# Nanobody variants against FK506-binding protein 1

The target, FK506-binding protein 1: MSEELPQIEIVQEGDNTTFAKPGDTVTIHYDGKLTNGKEFDSSRKRGKPFTCTVGVGQVIKGWDISLTNNYGKGGANLPKISKGTKAILTIPPNLAYGPRGIPPIIGPNETLVFEVELLGVNGQ

The starting nanobody, numbered sequentially along its chain: DVQLVESGGGLVQPGGSLRLSCAASGRTFSAADMGWFRQAPGKEREFIGAIIWNSGGAYYALSEYGRFTISRDNSKNTLYLQMNSLRPEDTAVYYCAATEHLLSDDPKDFAYWGQGTLVTVSS

Modelled complex:
């Protein structure tokens, strides 16, 4: 049985040297959408980049896995995300809001699609 | 400074309705979510729902979806909770809170809290 992981599509390569580890602070831009294309949140529309600590459960599990390369463990078809990377994250519900969701913007068992840009790691 | 002040609590009969207000001051909310929690005696704070302030998109705990409606008035910096079909188990202190975390239902992610307003549902 394989562990479920997010799908990551690299749209633009980053520096390929600066990577986040569990406990690091990252700064990102994101646009969150449902699989039907409906946007539910956007850091750009909120007016500033989002800053969070990764790998510690401060964000949904799919982000923790994606941004830390599965807590440093990697995985099949799991590209690393470095500073400057633009990527599309497809996050299954068990790594997001699960069977409960947060209706009505995210219903039960919704897969989420995030367009993300990693702007910085630990202020760098 | 950010301050949150709830109002509108009180005694209401079962089946009744009540509208709570949360006045915000210190104008730092353009990028924040604001929401409502409640706490019955001897229980942990329970997420009710929140709103993305800029867009007006509200989201709820699944158990609360349907009876309660969250809204806001940008011109008054005021968050509202409309509660309908109230039951005695809705008796609690209701708290307004604000966060800069994404779509969070976790009280640890909310940095700003009001002092609460008591709602008692009883005949």
């Amino acid at each position: 049985m394989s562990e479920e992981l997010p799908q990551i599509e690299i749209v633009q390569e980053g520096d390929n040297t600066t990577f986040a580890k569990p406990g690091d602070t990252v700064t990102i831009h994101y646009d969150g959408k449902l699989t039907n294309g409906k946007e539910f949140d956007s850091s750009r529309k909120r007016g500033k980049p989002f800053t969070c600590t990764v790998g510690v459960g401060q964000v949904i599990k799919g982000w923790d896995i994606s941004l830390t390369n599965n807590y440093g463990k990697g995985g099949a078809n799991l590209p690393k995300i470095s500073k400057g990377t633009k990527a599309i994250l497809t996050i299954p519900p068990n790594l997001a809001y699960g069977p409960r969701g947060i209706p009505p913007i995210i219903g039960p068992n919704e897969t989420l699609v995030f367009e993300v840009e990693l702007l910085g790691v630990n202020g760098q | 400074d950010v301050q949150l002040v709830e109002s509108g609590g009180g005694l209401v009969q079962p089946g009744g309705s009540l509208r709570l207000s949360c006045a915000a001051s210190g104008r730092t909310f353009s990028a924040a979510d604001m929401g409502w929690f409640r706490q019955a005696p001897g229980k942990e704070r329970e997420f009710i729902g929140a709103i993305i302030w800029n867009s007006g998109g509200a989201y709820y705990a699944l158990s609360e979806y349907g009876r309660f409606t969250i809204s806001r008035d940008n011109s008054k910096n005021t968050l509202y909770l409309q509660m309908n079909s109230l039951r005695p188990e809705d008796t609690a202190v209701y708290y307004c809170a604000a966060t800069e975390h994404l779509l969070s239902d976790d009280p640890k992610d909310f940095a700003y809290w009001g002092q609460g307003t008591l709602v008692t549902v009883s005949s």

All structures and mutation effects here were inferred from computational predictions, not measured.

## CDR2 and its neighbouring loops

Compared with the starting baseline, the binder carrying tyrosine 59 to asparagine showed a predicted loss of affinity. In CDR2, Tyr59 had rested against target Ile102 and Ile105. The variant could not be placed reliably, but a short polar amide probably covered these hydrocarbon side chains poorly.

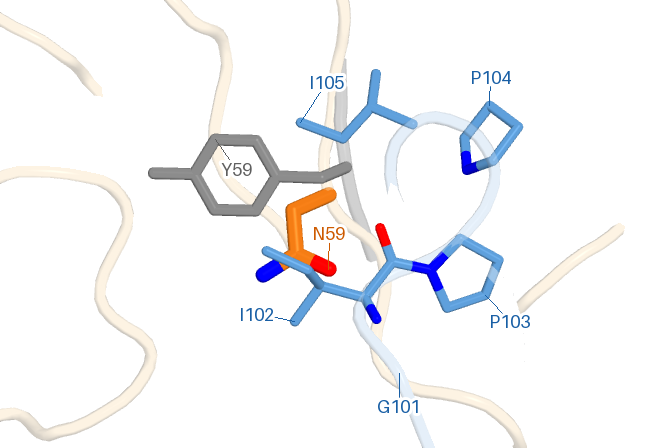
Tyrosine 59 (gray) to asparagine (orange), overlaid on the baseline pose near target Ile102 and Ile105 (blue). Dashes in these pictures mark polar contacts in a single prediction; a bond that most other predictions lack is treated as absent in the text.

With asparagine 54 to aspartate, alanine 58 to threonine, leucine 102 to lysine and leucine 103 to glutamate in place, predicted binding was far worse. The binder's CDR3 leucines had met hydrophobic surfaces: Leu102 at target Tyr30, Phe50 and Trp63, and Leu103 at target Phe40, Ile102 and Ile105. Burying charges there was probably costly, though no dependable structure emerged and no mutation was isolated.

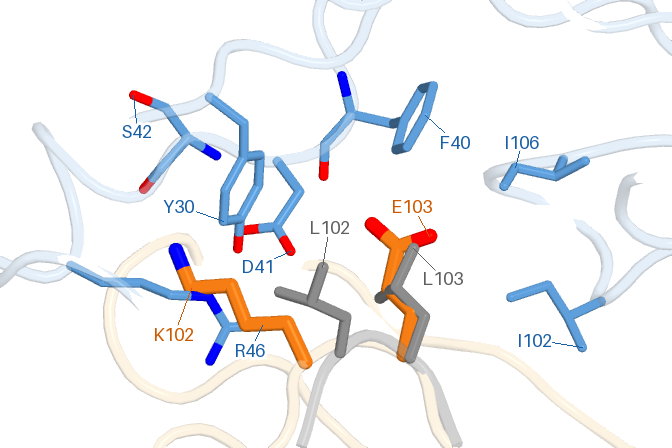
Leucine 103 to glutamate and leucine 102 to lysine, overlaid on the baseline pose near target Tyr30 and Phe40.

Swapped into the baseline, alanine 31 to valine, isoleucine 52 to leucine, alanine 58 to aspartate and tyrosine 59 to phenylalanine greatly impaired modelled binding. Binder Ala31 and Ile52 had both touched target Arg46, while binder Ala58 grazed target Pro103, Pro104 and Ile105. The new geometry was uncertain; altered shapes around the arginine or a charge beside the prolines could have contributed.

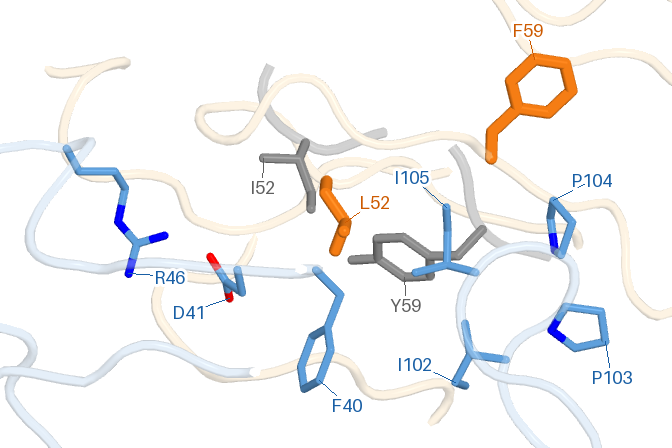
Tyrosine 59 to phenylalanine and isoleucine 52 to leucine, with target Arg46, Ile102 and Ile105.

Alanine 58 to tryptophan with leucine 103 to tyrosine was predicted to make a much worse binder. Besides its side-chain packing, binder Leu103 had hydrogen-bonded through its backbone to target Tyr97. Either larger ring might have crowded the interface, although no reliable pose confirmed this.

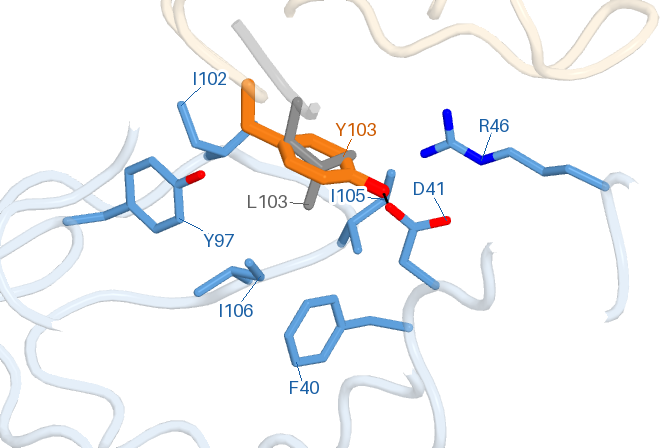
Leucine 103 to tyrosine, with target Phe40, Tyr97 and Ile102.

Relative to the baseline, the binder carrying tyrosine 59 to methionine lost predicted affinity. Its contacts were unresolved. Because methionine is hydrophobic but flexible, the result suggested that target Ile102 and Ile105 preferred a broad, rigid ring.

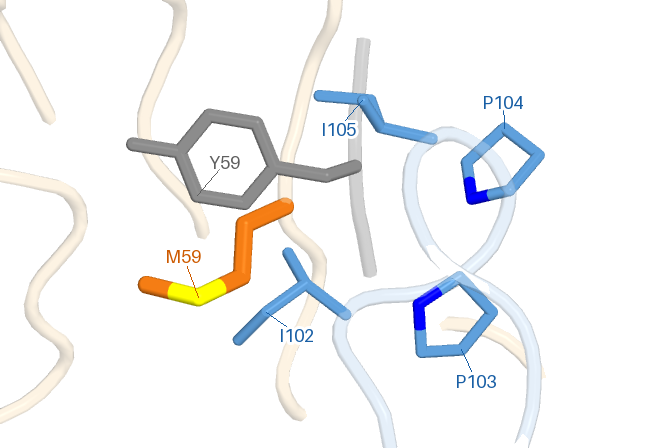
Tyrosine 59 to methionine, with target Ile102 and Ile105.

With aspartate 33 to alanine, isoleucine 52 to leucine, asparagine 54 to serine and phenylalanine 110 to tyrosine, the nanobody was expected to bind far worse. Binder Asp33 had formed a salt bridge with target Arg46, and binder Asn54 a hydrogen bond to the backbone of target Lys45; binder Phe110 had no consistent partner. Alanine cannot make that bridge, but with several mutations and an uncertain pose, the cause remained open.

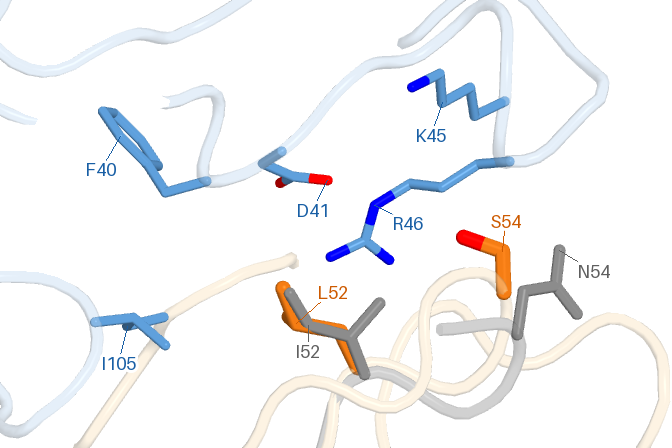
Asparagine 54 to serine and isoleucine 52 to leucine, overlaid on the baseline pose near target Lys45 and Arg46.

## The aromatic pocket and the isoleucine patch

Introduced into the baseline, leucine 102 to tryptophan greatly boosted predicted binding. Binder Trp102 kept the packing against target Tyr30 and Phe50, though contact with target Trp63 disappeared, as did the hydrogen bond from binder Asn54. The contacts alone did not explain the gain, but the broad indole plausibly fitted the aromatic pocket better. This variant became the baseline.

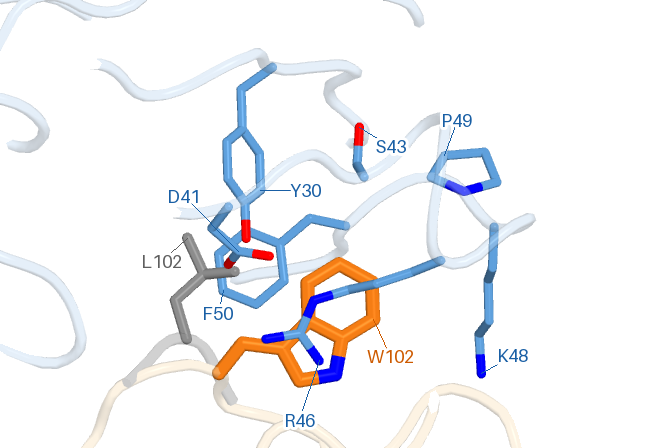
Leucine 102 to tryptophan, with target Tyr30 and Phe50.

Tyrosine 59 to alanine was computed to give a far worse binder. No trustworthy pose resulted, but a methyl group could hardly replace the ring against target Ile102 and Ile105, consistent with the asparagine and methionine variants.

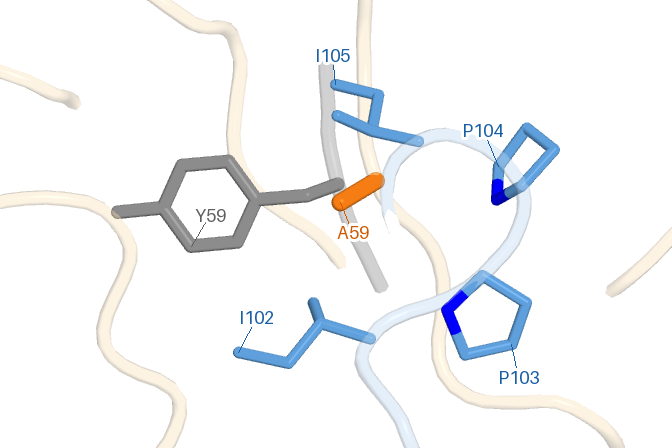
Tyrosine 59 to alanine, with target Ile102 and Ile105.

## The basic rim at target Arg46 and Lys48

Against the baseline, the binder carrying glutamate 100 to lysine and tryptophan 102 to threonine showed a large predicted loss of affinity. Binder Glu100 had paired with target Lys48, so lysine probably turned attraction into repulsion, while threonine removed the pocket-facing ring. The new contacts were uncertain, and the two effects could not be separated.

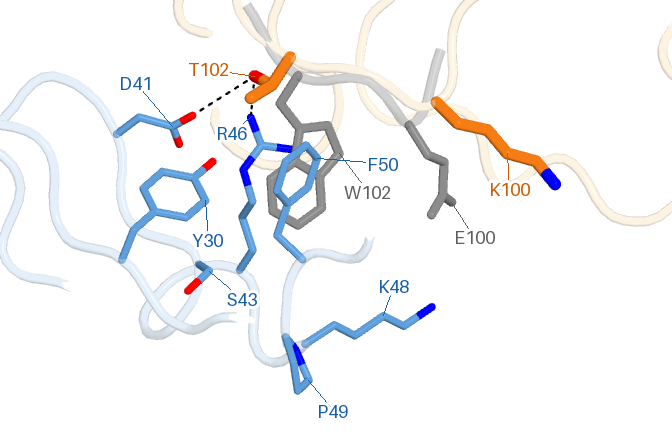
Tryptophan 102 to threonine and glutamate 100 to lysine, with target Tyr30, Lys48 and Phe50.

With aspartate 33 to glutamine in place, modelled binding was much weaker. The pose was unresolved, but a neutral amide at this CDR1 position could not preserve the salt bridge to target Arg46.

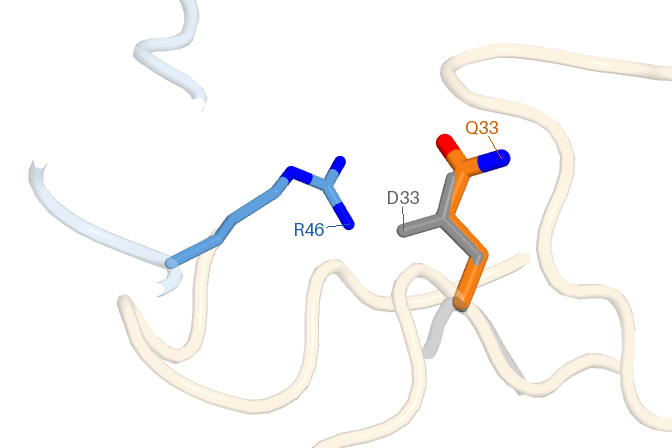
Aspartate 33 to glutamine, overlaid on the baseline pose near target Arg46.

Swapped into the baseline, aspartate 33 to glutamate severely impaired predicted binding. Keeping the charge was therefore insufficient. The extra methylene may have misplaced the carboxylate relative to target Arg46, although no dependable structure showed this.

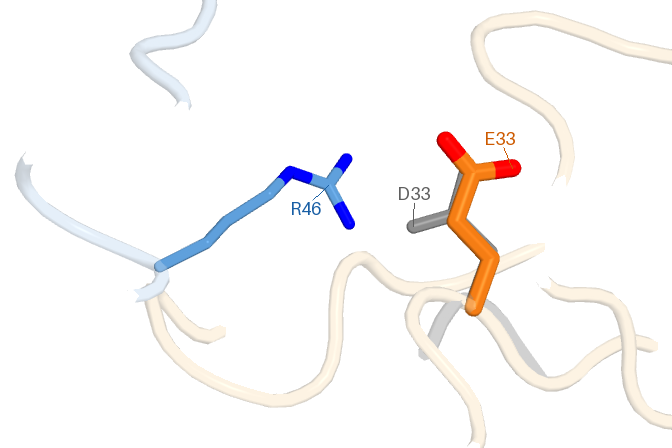
Aspartate 33 to glutamate, overlaid on the baseline pose near target Arg46.

## CDR3 and the edges of the site

Glutamate 100 to methionine, tryptophan 102 to glutamine, aspartate 105 to glutamate and aspartate 109 to serine were together predicted to make a far worse binder. Binder Asp105 had lacked a steady partner, and binder Asp109 only brushed target Gln58. The variant could not be positioned confidently; it lacked both the charge facing target Lys48 and the pocket's indole, but any of the mutations could have mattered.

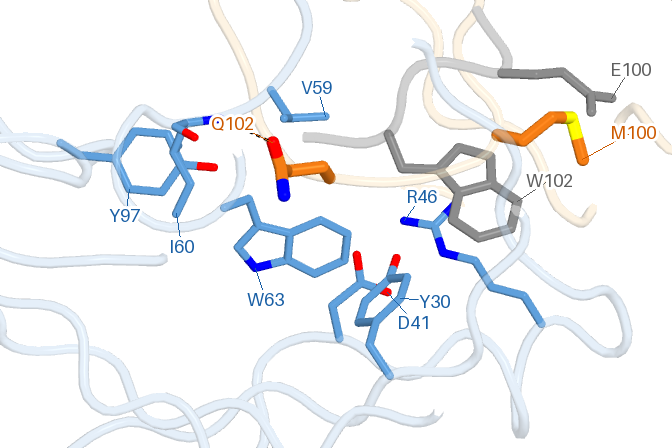
Tryptophan 102 to glutamine and glutamate 100 to methionine, with target Tyr30, Ile60 and Trp63.

Compared with the baseline, the binder carrying glycine 57 to serine and glutamate 100 to aspartate gained predicted affinity. Binder Ser57 made a new, faint contact with target Ile105. The shorter binder Asp100 gave up the salt bridge and merely grazed target Lys48 and Phe50, while binder Arg27 came near the like-charged lysine. These contacts did not explain the gain. Both mutations joined the baseline.

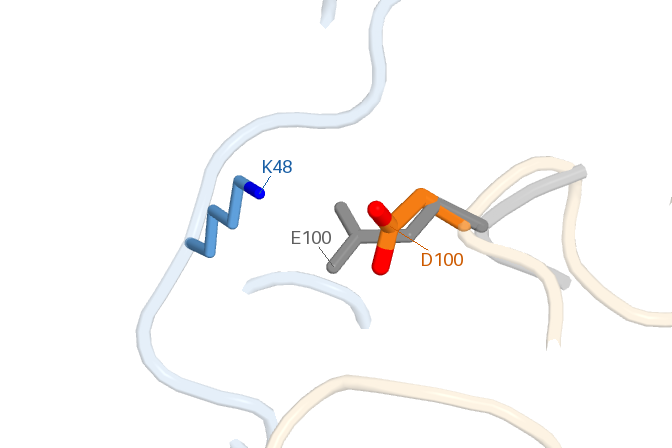
Glutamate 100 to aspartate, with target Lys48.

With aspartate 109 to serine in place, the nanobody was expected to bind much worse. The position lost its light touch on target Gln58, too small a change to account for the result.

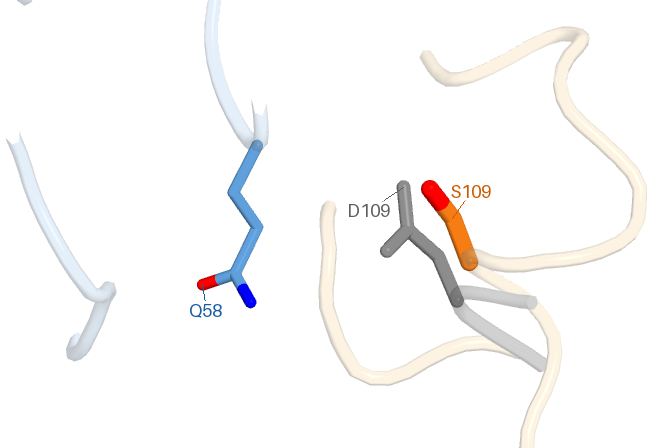
Aspartate 109 to serine, with target Gln58.

Placed in the baseline, alanine 31 to isoleucine, histidine 101 to arginine, tryptophan 102 to leucine and aspartate 109 to asparagine sharply reduced computed binding. Binder Ile31 lost alanine's backbone hydrogen bond to target Arg46 and its packing against target Lys48. Binder Leu102 kept target Tyr30, Arg46 and Phe50 but missed Ser43 and Lys48, which tryptophan reached in this baseline. New hydrogen bonds, from binder Arg101 to target Gln58 and from the binder's Ala32 backbone to target Arg46, apparently did not compensate.

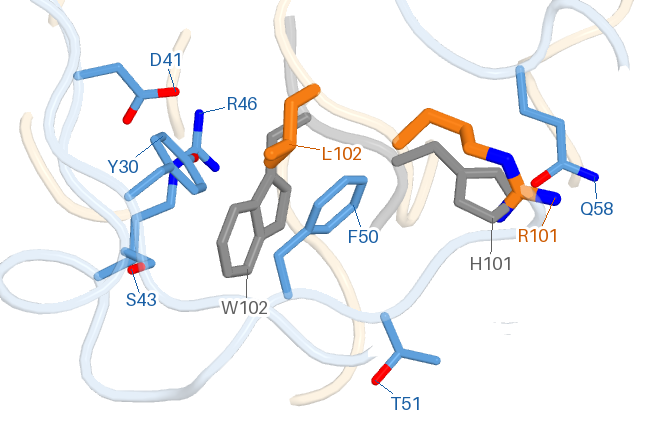
Tryptophan 102 to leucine and histidine 101 to arginine, with target Tyr30, Phe50 and Gln58.

Isoleucine 52 to tryptophan with tryptophan 102 to tyrosine was modelled as a far worse binder. Binder Ile52 had fitted against target Asp41 and Arg46, where an indole may have been too bulky, and tyrosine may have filled the pocket less well. Without a reliable pose, both explanations remained tentative.

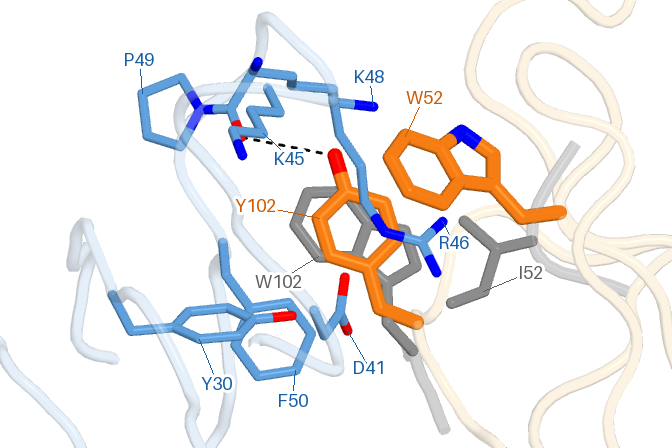
Tryptophan 102 to tyrosine and isoleucine 52 to tryptophan, with target Tyr30, Asp41 and Arg46.

Relative to the baseline, the binder carrying alanine 32 to glycine, aspartate 100 to glutamate, aspartate 105 to isoleucine and aspartate 109 to threonine showed a predicted gain in affinity. Binder Glu100 regained its salt bridge with target Lys48, and binder Arg27 no longer sat near that lysine. Binder Ile105 grazed target Ile102, replacing a salt bridge that aspartate had made with target Arg100 in this baseline. Binder Gly32 and Thr109 kept light contacts with target Arg46 and Gln58, respectively. Better charge pairing around the lysine may have helped, but no mutation could be credited alone. All were kept.

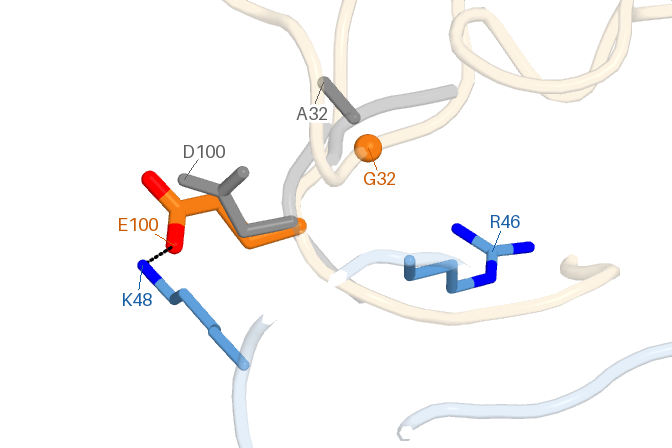
Aspartate 100 to glutamate and alanine 32 to glycine, with target Arg46 and Lys48.

## The whole interface

That variant was the best overall, with a confidently modelled interface and far better predicted binding than the start. It differed from the start by carrying Gly32, Ser57, Trp102, Ile105 and Thr109.

Its sequence: DVQLVESGGGLVQPGGSLRLSCAASGRTFSAGDMGWFRQAPGKEREFIGAIIWNSGSAYYALSEYGRFTISRDNSKNTLYLQMNSLRPEDTAVYYCAATEHWLSIDPKTFAYWGQGTLVTVSS

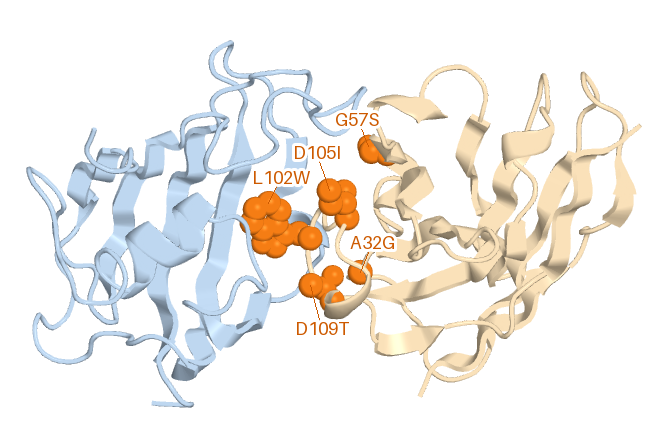
The final complex, with the target pale blue, the binder pale orange and side chains differing from the start as orange spheres.

The predictions favored a hydrophobic centre in CDR3. Binder Trp102 lay against target Tyr30, Phe50, Ile60, Trp63 and Phe114. Beside it, binder Leu103 met target Phe40 and Ile102 and bonded through its backbone to target Tyr97, while binder His101 engaged target Phe50 and Gln58. They also favored tyrosine at binder position 59, over the target's isoleucines. Framework Tyr60 and Tyr65, never varied, covered target Pro103 and Pro104.

At the rim, the predictions favored aspartate specifically at binder position 33, facing target Arg46, and accepted either acid at binder position 100, near target Lys48. The best design also retained the binder's small Ala31, branched Ile52 and hydrogen-bonding Asn54 along this rim. The predictions argued against nonaromatic residues at binder position 59, longer side chains at 33 and serine at 109. Less certainly, because those mutations came in groups, they disfavored charges at binder positions 102 and 103, lysine at 100, and bulky rings at 52, 58 and 103.